The target was the thioesterase-like superfamily protein from Brucella.

Target sequence: MGHVNNAVYLRWVQEAVISYWQAKSSIENQAQLLWVALKHEISYHAPLFLNDSVEALVTATGMKGSRAFFTTTIKRSDDVATEVNSSWCCVDAETRRPRRIDENIARIFLPG

Starting binder, a 76-residue minibinder: NITLKEVIAEIAEKIRSTPSAQDVFETTDLLAQRLHDQGKPVKVVMEPDDERIVSVKITYDGETLTAKGKLAPPNN

A model of the two together, with the target as the first chain:
């Protein structure tokens, strides 16, 4: 009955990816690079209730060329409530054209 | 109850009435949750194809429908 009933899932995913980038990247990186969401696939498995304990786990799953791929799992306790697979494009901030993700940038999302 | 056909029609209208892809995404998420409240699995795929075209595909209980269209012009 007390479902979370707004567009929280997609906003959480987008905010998590961008916040991580802003927290871990240099000022120079942020001046030169932008990230644009290309595609989201959302699978709704179970509803979230207002009093549920909720975790969102974002994992970078790969990078190829100018694209980065993420899986976000939104859990209610031990159960997966929602799964989001998304792709993003690295874009040059000045030209607004796709820009290859080099190794230094990839390490920001794929740390050991 | 709400049907997949009604949801897709509402999303298609939303695409045409807003300059914001985010408005479409938020509307889609809300409607997908209403479908999911009816007890069947829901999957949503949404993406912009270019700057002003948005595509939203929803699979509900094995049926798939798509809303695709051009966002309203932005106000300058």
């Amino acid at each position: 009955m007390g479902h979370v009933n707004n567009a929280v899932y997609l906003r959480w995913v987008q905010e998590a990816v961008i916040s991580y980038w802003q927290a871990k990247s240099s000022i120079e990186n942020q001046a030169q690079l932008l990230w644009v969401a290309l595609k989201h696939e959302i699978s709704y498995h179970a509803p979230l209730f207002l009093n549920d304990s909720v975790e969102a786990l974002v994992t970078a799953t790969g990078m190829k060329g100018s694209r980065a791929f993420f899986t976000t799992t939104i859990k209610r306790s031990d159960d997966v409530a929602t799964e989001v697979n998304s792709s993003w494009c690295c874009v040059d901030a000045e030209t607004r054209r796709p820009r290859r993700i080099d190794e230094n940038i990839a390490r920001i999302f794929l740390p050991g | 109850n709400i049907t997949l056909k009604e949801v897709i029609a509402e999303i298609a209208e939303k695409i045409r009435s807003t300059p914001s892809a985010q408005d479409v995404f938020e509307t889609t998420d809300l409607l997908a949750q209403r479908l999911h409240d009816q007890g069947k699995p829901v999957k949503v795929v949404m993406e912009p194809d270019d700057e002003r075209i948005v595509s939203v595909k929803i699979t509900y209980d094995g049926e798939t429908l798509t809303a695709k269209g051009k966002l309203a012009p932005p106000n300058n």

All structures and outcomes here were computed, and none was confirmed by experiment.

## Mutant 1: D37S + V45I

The substitution set D37S + V45I was predicted to match the starting design, which remained the reference. Binder Asp37, in the second helix, had hydrogen-bonded to target His3, whereas the shorter serine made no lasting contact. In the binder's first strand, Ile45 lay against target Lys39 and Glu41 just as valine had. The His3 bond therefore seemed dispensable.

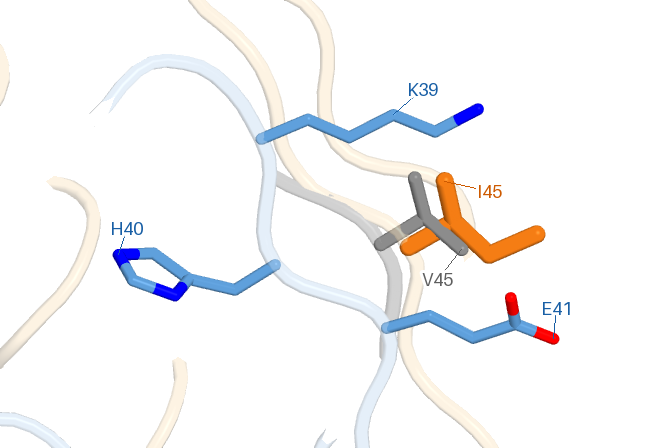
V45I beside target Lys39, His40 and Glu41, with the old side chain in gray, the new one in orange and the target's residues in blue. Each close-up shows one of several predicted models, with close polar atoms joined by dashes; the text goes by what most predictions agree on, which may be fewer bonds.

## Mutant 2: H36V

In the H36V variant, predicted recognition of the target was greatly improved, and it became the reference. Binder His36, in the second helix, had hydrogen-bonded to the backbone of target Tyr44 and His45, where a strand runs into a loop. Valine gave up those bonds but still nestled against target Tyr44, Ala46 and Pro47. A side chain more compact than the histidine ring may have let the helix sit better.

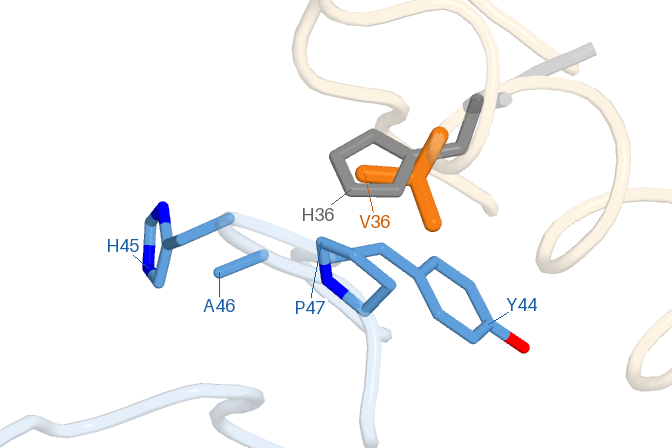
H36V with target Tyr44, His45, Ala46 and Pro47.

## Mutant 3: V42I

Computationally, the binder carrying V42I bound far less favorably than the reference and was dropped. Like valine, isoleucine at this first-strand position kept a backbone hydrogen bond and side-chain contact with target Tyr44. The losses lay in the second helix, where binder Gln22 and Asp29 lost hydrogen bonds to target Gln14 and the Leu10 backbone, and binder Leu30 left target Val8. The altered shape may have shifted the helix relative to the strand.

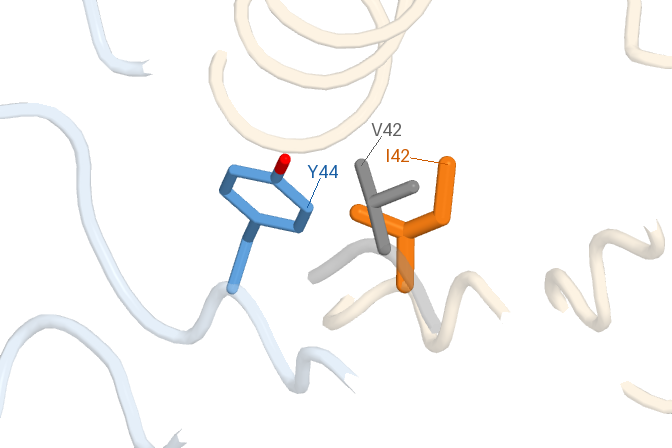
V42I with target Tyr44.

## Mutant 4: D29W + Q33M

D29W + Q33M was predicted to underperform the reference by a wide margin and was discarded. In the reference's second helix, Asp29 hydrogen-bonded to target Tyr44 and the backbone of Tyr9 and Leu10, while Gln33 bonded to the target's Ala7 backbone. The mutant could not be placed reliably on the target. Replacing these polar groups with greasy ones probably dismantled the network, though the substitutions' separate shares were unknown.

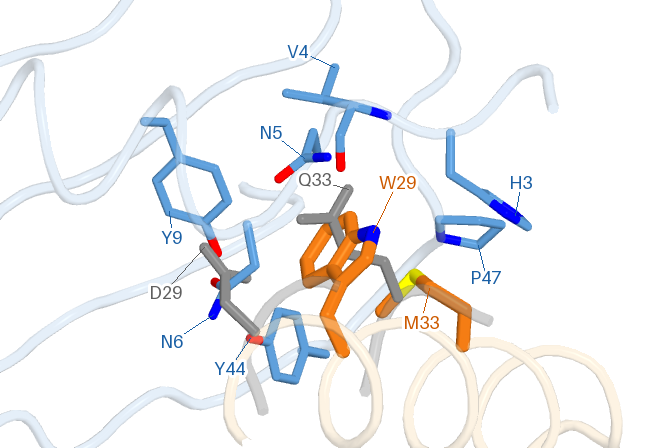
D29W + Q33M with target His3, Val4, Asn5, Asn6, Tyr9, Tyr44 and Pro47.

## Mutant 5: D29Q

In the D29Q variant, modelled recognition was much poorer than in the reference, which was retained. Glutamine kept the hydrogen bond to the target's Leu10 backbone but lost those to the Tyr9 backbone and Tyr44, and binder Gln33 also let go of target Ala7. Backbone NH groups at the start of a helix, where target Tyr9 and Leu10 sit, are good partners for a carboxylate. A longer, neutral amide was apparently a poor stand-in.

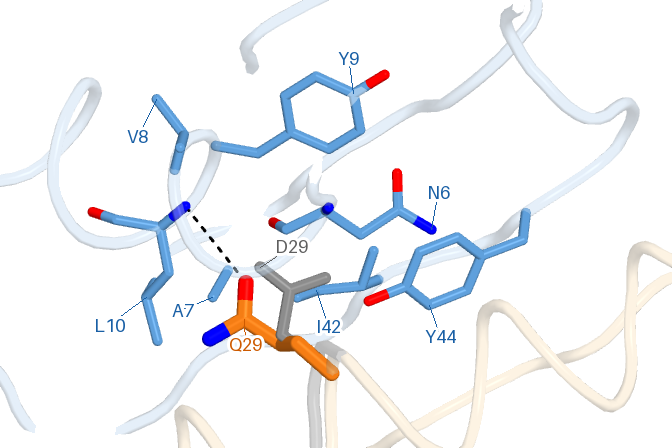
D29Q with target Asn6, Ala7, Val8, Tyr9, Leu10, Ile42 and Tyr44.

## Mutant 6: D37Q + P48V

Computationally, the binder carrying D37Q + P48V bound more favorably than the reference and replaced it. Binder Asp37 had only grazed target Pro47, whereas glutamine rested against Pro47 and Phe49. In the first strand, binder Pro48 had touched target Leu38, and valine added contact with Ala37 and a backbone hydrogen bond to Leu38. Valine has the backbone NH that proline lacks, so it plausibly extended the pairing between the two proteins' strands. This mutant alone could not divide the credit.

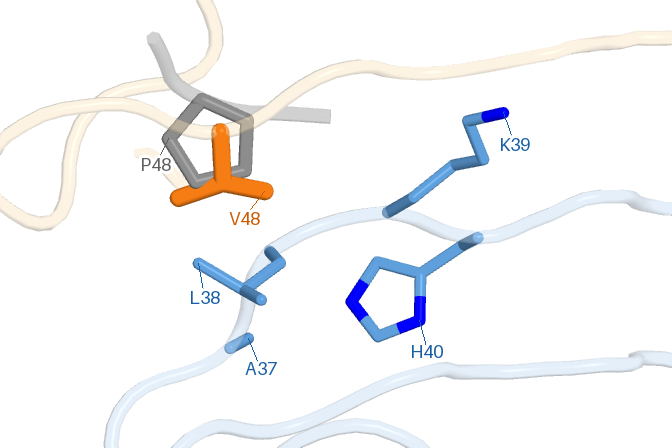
P48V with target Ala37, Leu38, Lys39 and His40, the old binder superposed on the new pose.

## Mutant 7: K43H

K43H was predicted to perform on a par with the reference and was not kept. Binder Lys43, in the first strand, had leaned against target Ser43, and histidine hydrogen-bonded to that residue instead. Binder Gln22 also regained its bond to target Gln14. The added bonds brought no evident benefit, perhaps because exposed polar groups bond about as well to water.

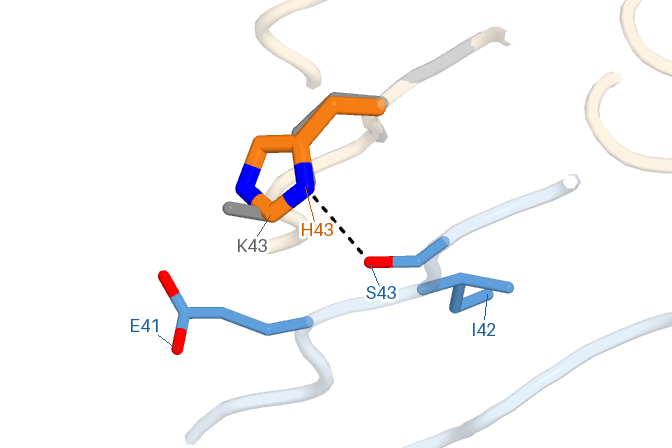
K43H with target Glu41, Ile42 and Ser43.

## Mutant 8: T27E

In the T27E variant, predicted recognition was about equal to that of the reference, which stayed in place. Position 27 lies in the binder's second helix, but neither threonine nor glutamate engaged the target consistently. The added charge presumably had no partner to attract or repel.

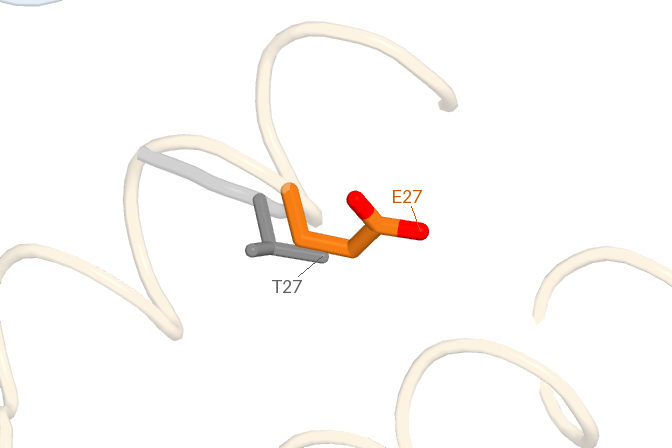
T27E, with no target residue near enough to be drawn.

## Mutant 9: V42F + V44L

Computationally, the binder carrying V42F + V44L bound less favorably than the reference and was set aside. Both first-strand positions kept their backbone hydrogen bonds and their contact with target Tyr44, and binder Leu44 also reached target Ile42. However, binder Gln33 lost contact with Tyr44, and binder Phe25 moved from target Ile42 to His40. The new side chains may have disturbed the fit around the tyrosine. Bulk alone was an incomplete explanation, since the smaller isoleucine at position 42 had cost more.

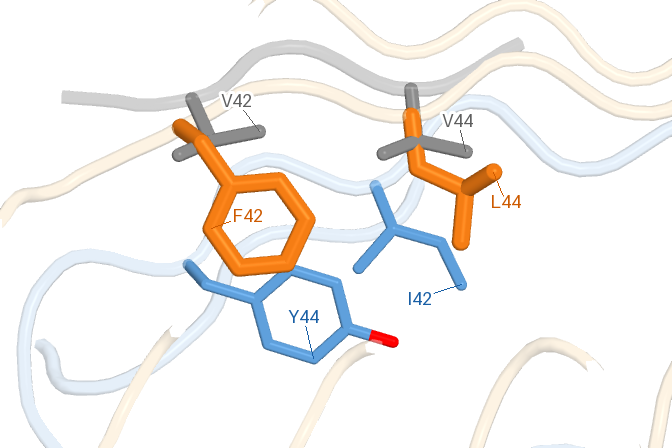
V42F + V44L with target Ile42 and Tyr44.

## Mutant 10: A21S

A21S was predicted to match the reference and was not adopted. Binder Ala21, in the second helix, had stayed clear of the target, and serine only brushed target Gln14. The added hydroxyl seemed too peripheral to matter.

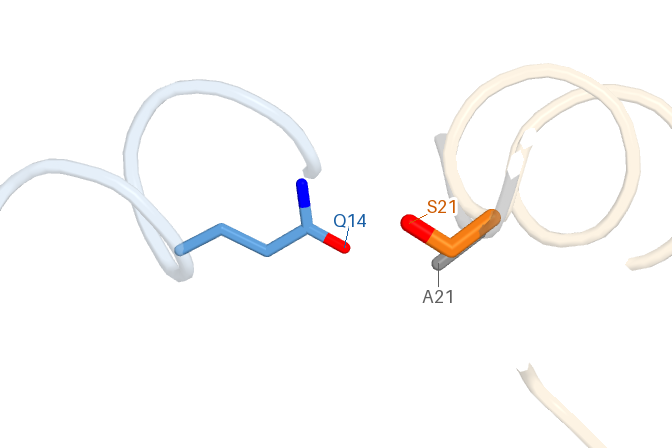
A21S with target Gln14.

## Mutant 11: A32G + V36N

In the A32G + V36N variant, modelled recognition was similar to that of the reference, which was retained. In the binder's second helix, glycine gave up most of Ala32's contact with target Tyr44. Asn36 kept valine's contacts with target Tyr44 and Pro47 but not Ala46, and binder Gln37 gained a hydrogen bond to the target's Leu48 backbone. Unless the substitutions offset each other, position 36 seemed to need compactness more than hydrophobicity.

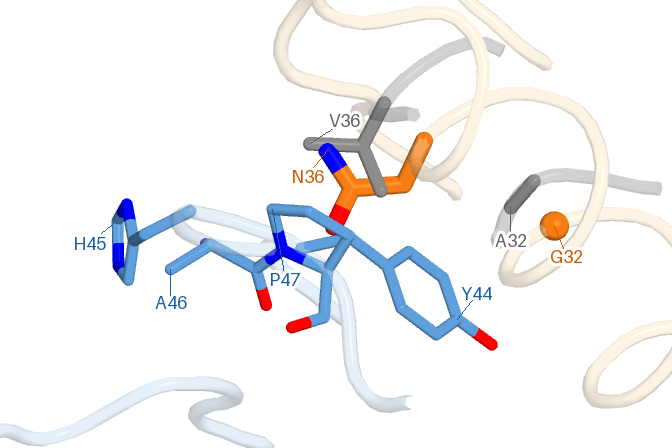
A32G + V36N with target Tyr44, His45, Ala46 and Pro47.

## Mutant 12: K57R

Computationally, the binder carrying K57R bound more favorably than the reference and took its place. Neither lysine nor arginine at this second-strand position had a persistent contact with the target. Elsewhere, binder Phe25 moved from target Leu10 and Ile42 to His40, binder Glu26 settled against target Arg11, and binder Asp29 switched its bond with target Tyr9 to that residue's backbone. The effect was presumably indirect, and the contacts did not explain it.

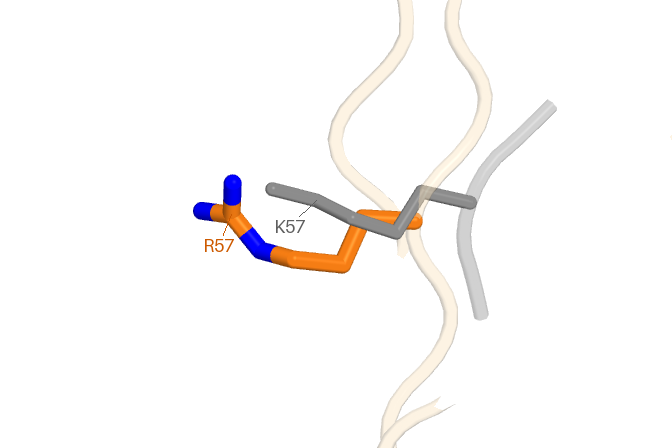
K57R, with no target residue within drawing range.

## Mutant 13: Q22E

Q22E was predicted to perform much like the reference and was not carried forward. Binder Gln22, in the second helix, had hydrogen-bonded to the backbone of target Ala37. Glutamate, which cannot donate such a bond, merely skimmed target Gln14. That bond apparently contributed little.

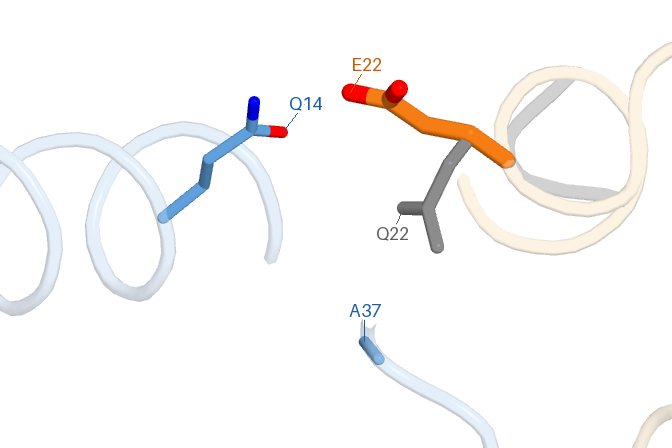
Q22E with target Gln14 and Ala37.

## Mutant 14: F25Y + A32V

In the F25Y + A32V variant, predicted recognition was far poorer than in the reference, and both second-helix substitutions were dropped. Binder Phe25 had rested on target Leu38 and His40, whereas tyrosine lay against Ala7 and Leu10. Val32 still touched target Tyr44. Binder Glu26 lost its salt bridge with target Arg11, and binder Asp29 moved from the target's Tyr9 backbone toward Asn5 and Asn6. The helix seemed to have slipped, and the new hydroxyl, the bulkier valine or both could have been responsible.

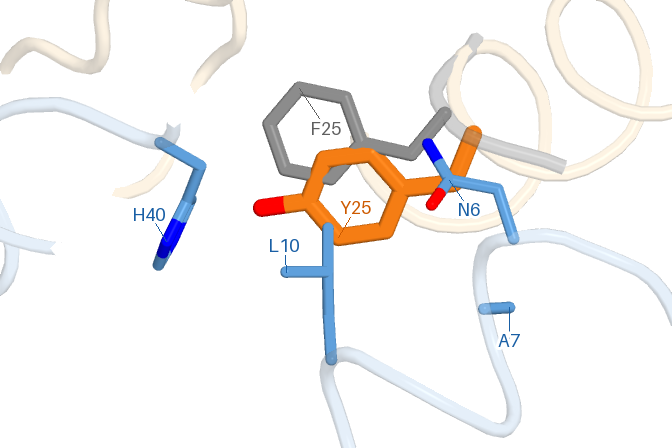
F25Y with target Asn6, Ala7, Leu10 and His40, the old binder superposed on the new pose.

## Mutant 15: D29M

Computationally, the binder carrying D29M bound much less favorably than the reference and was discarded. Methionine touched target Leu10 and Tyr44 but made none of aspartate's hydrogen bonds to Tyr44 or the backbone of Tyr9 and Leu10. Together with the glutamine and tryptophan mutants, this suggested that the site called for a short, charged acceptor and that nonpolar contact could not compensate.

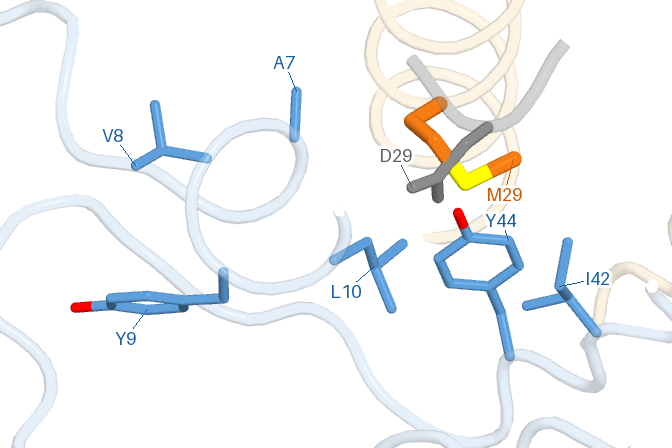
D29M with target Ala7, Val8, Tyr9, Leu10, Ile42 and Tyr44.

## Mutant 16: V44L

V44L was predicted to match the reference, which was left unchanged. In the binder's first strand, leucine preserved valine's backbone bond to target Ile42 and its contact with target Tyr44, and added side-chain contact with Ile42. Its tolerance here pointed to V42F as the likelier cause of the loss in mutant 9, although that mutant lacked K57R.

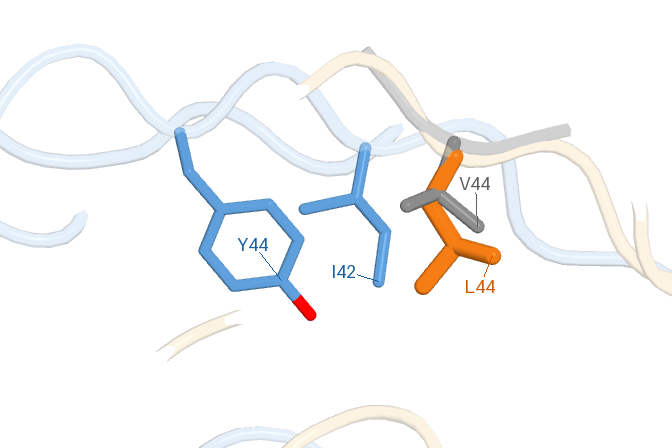
V44L with target Ile42 and Tyr44.

## Mutant 17: V48P

In the V48P variant, modelled recognition was much poorer than in the reference, so valine stayed. Restoring proline to the binder's first strand removed the backbone hydrogen bond to target Leu38 and left only glancing contact with Ala37 and Leu38. Binder Phe25 also lost contact with target His40. Because Gln37 was still present, this reversal supported P48V as a main source of the gain in mutant 6, probably through strand pairing.

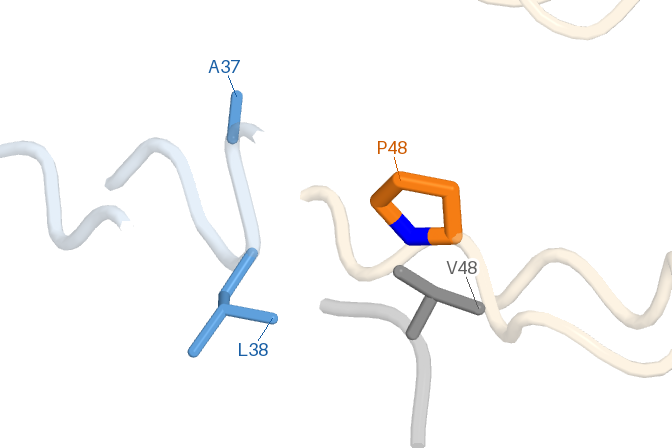
V48P with target Ala37 and Leu38.

## Mutant 18: A32R

Computationally, the binder carrying A32R bound far less favorably than the reference and was dropped. Binder Ala32 had sat directly against target Tyr44, and with arginine no dependable binding arrangement emerged. There was probably no room for a long, charged side chain. That reading also fitted the paired mutants, in which glycine was tolerated and valine accompanied a large loss.

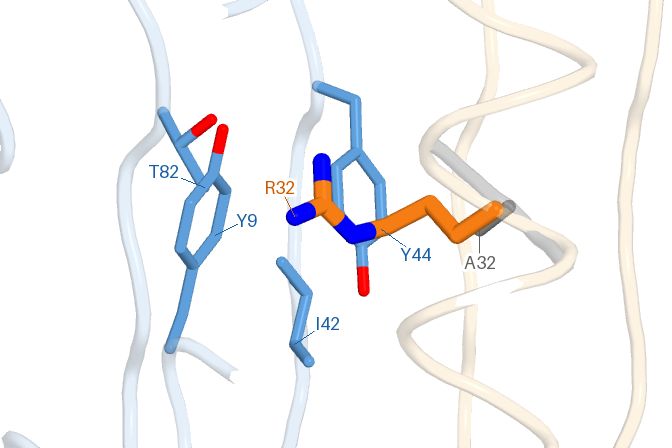
A32R with target Tyr9, Ile42, Tyr44 and Thr82, the variant superposed on the earlier design's pose.

## Mutant 19: E51D

E51D was predicted to underperform the reference and was not kept. Position 51 lies in a binder loop, where neither acid made sustained contact with the target. Binder Asp29 nevertheless lost its hold on target Tyr9, and binder Glu26 lost some contact with target Arg11. The contacts did not reveal how shortening this side chain caused those shifts.

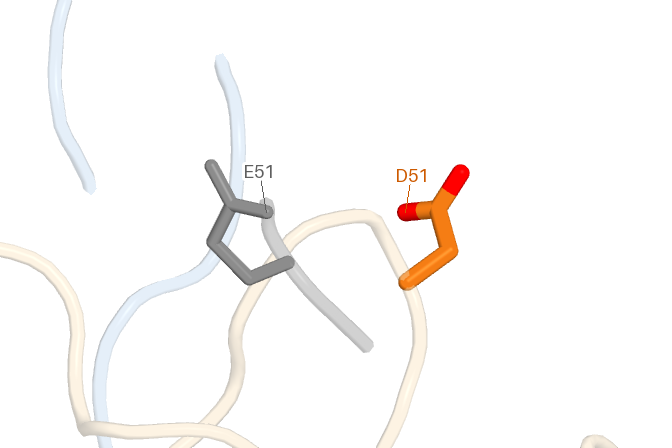
E51D, the old binder superposed on the new pose, with no target residue close enough to be drawn.

## The final design

The best design was mutant 12, which carried H36V + D37Q + P48V + K57R. It was predicted to bind far better than the starting design, with a confidently modelled interface.

Final sequence: NITLKEVIAEIAEKIRSTPSAQDVFETTDLLAQRLVQQGKPVKVVMEVDDERIVSVRITYDGETLTAKGKLAPPNN

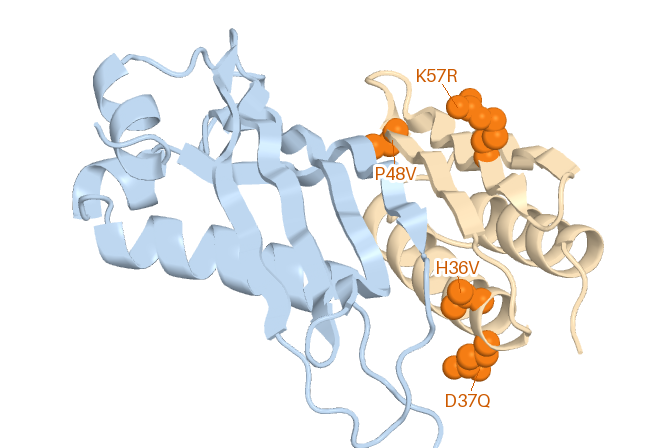
The whole final complex, with the target in pale blue, the binder in pale orange and the side chains that differ from the start as orange spheres.

## What the target wanted

The predictions favored a binder strand paired with the target's Leu38 to Tyr44 strand, through backbone hydrogen bonds from binder positions 42, 44, 46 and 48. Position 48 did best with valine, whose backbone could join the pairing, and proline was to be avoided there. Position 42 preferred valine to isoleucine and probably to phenylalanine, while position 44 accepted valine or leucine.

In the adjacent helix, the predictions favored aspartate at position 29, bonded to target Tyr44 and the backbone of Tyr9 and Leu10. Every longer, uncharged replacement tried there fared badly. Around target Tyr44 they favored small side chains, with alanine or possibly glycine at position 32 and a compact residue such as valine at 36. Arginine at 32 and histidine at 36 were disfavored. Binder Phe25 against target Leu38 and His40, Glu26 paired with target Arg11, and Gln33 bonded to target Ala7 and Tyr9 completed the modelled interface, although none was tested alone.

Binder positions 21, 22, 27 and 43 tolerated the substitutions tried. Away from the interface, the predictions favored arginine at 57 and glutamate at 51, for reasons the contacts left open.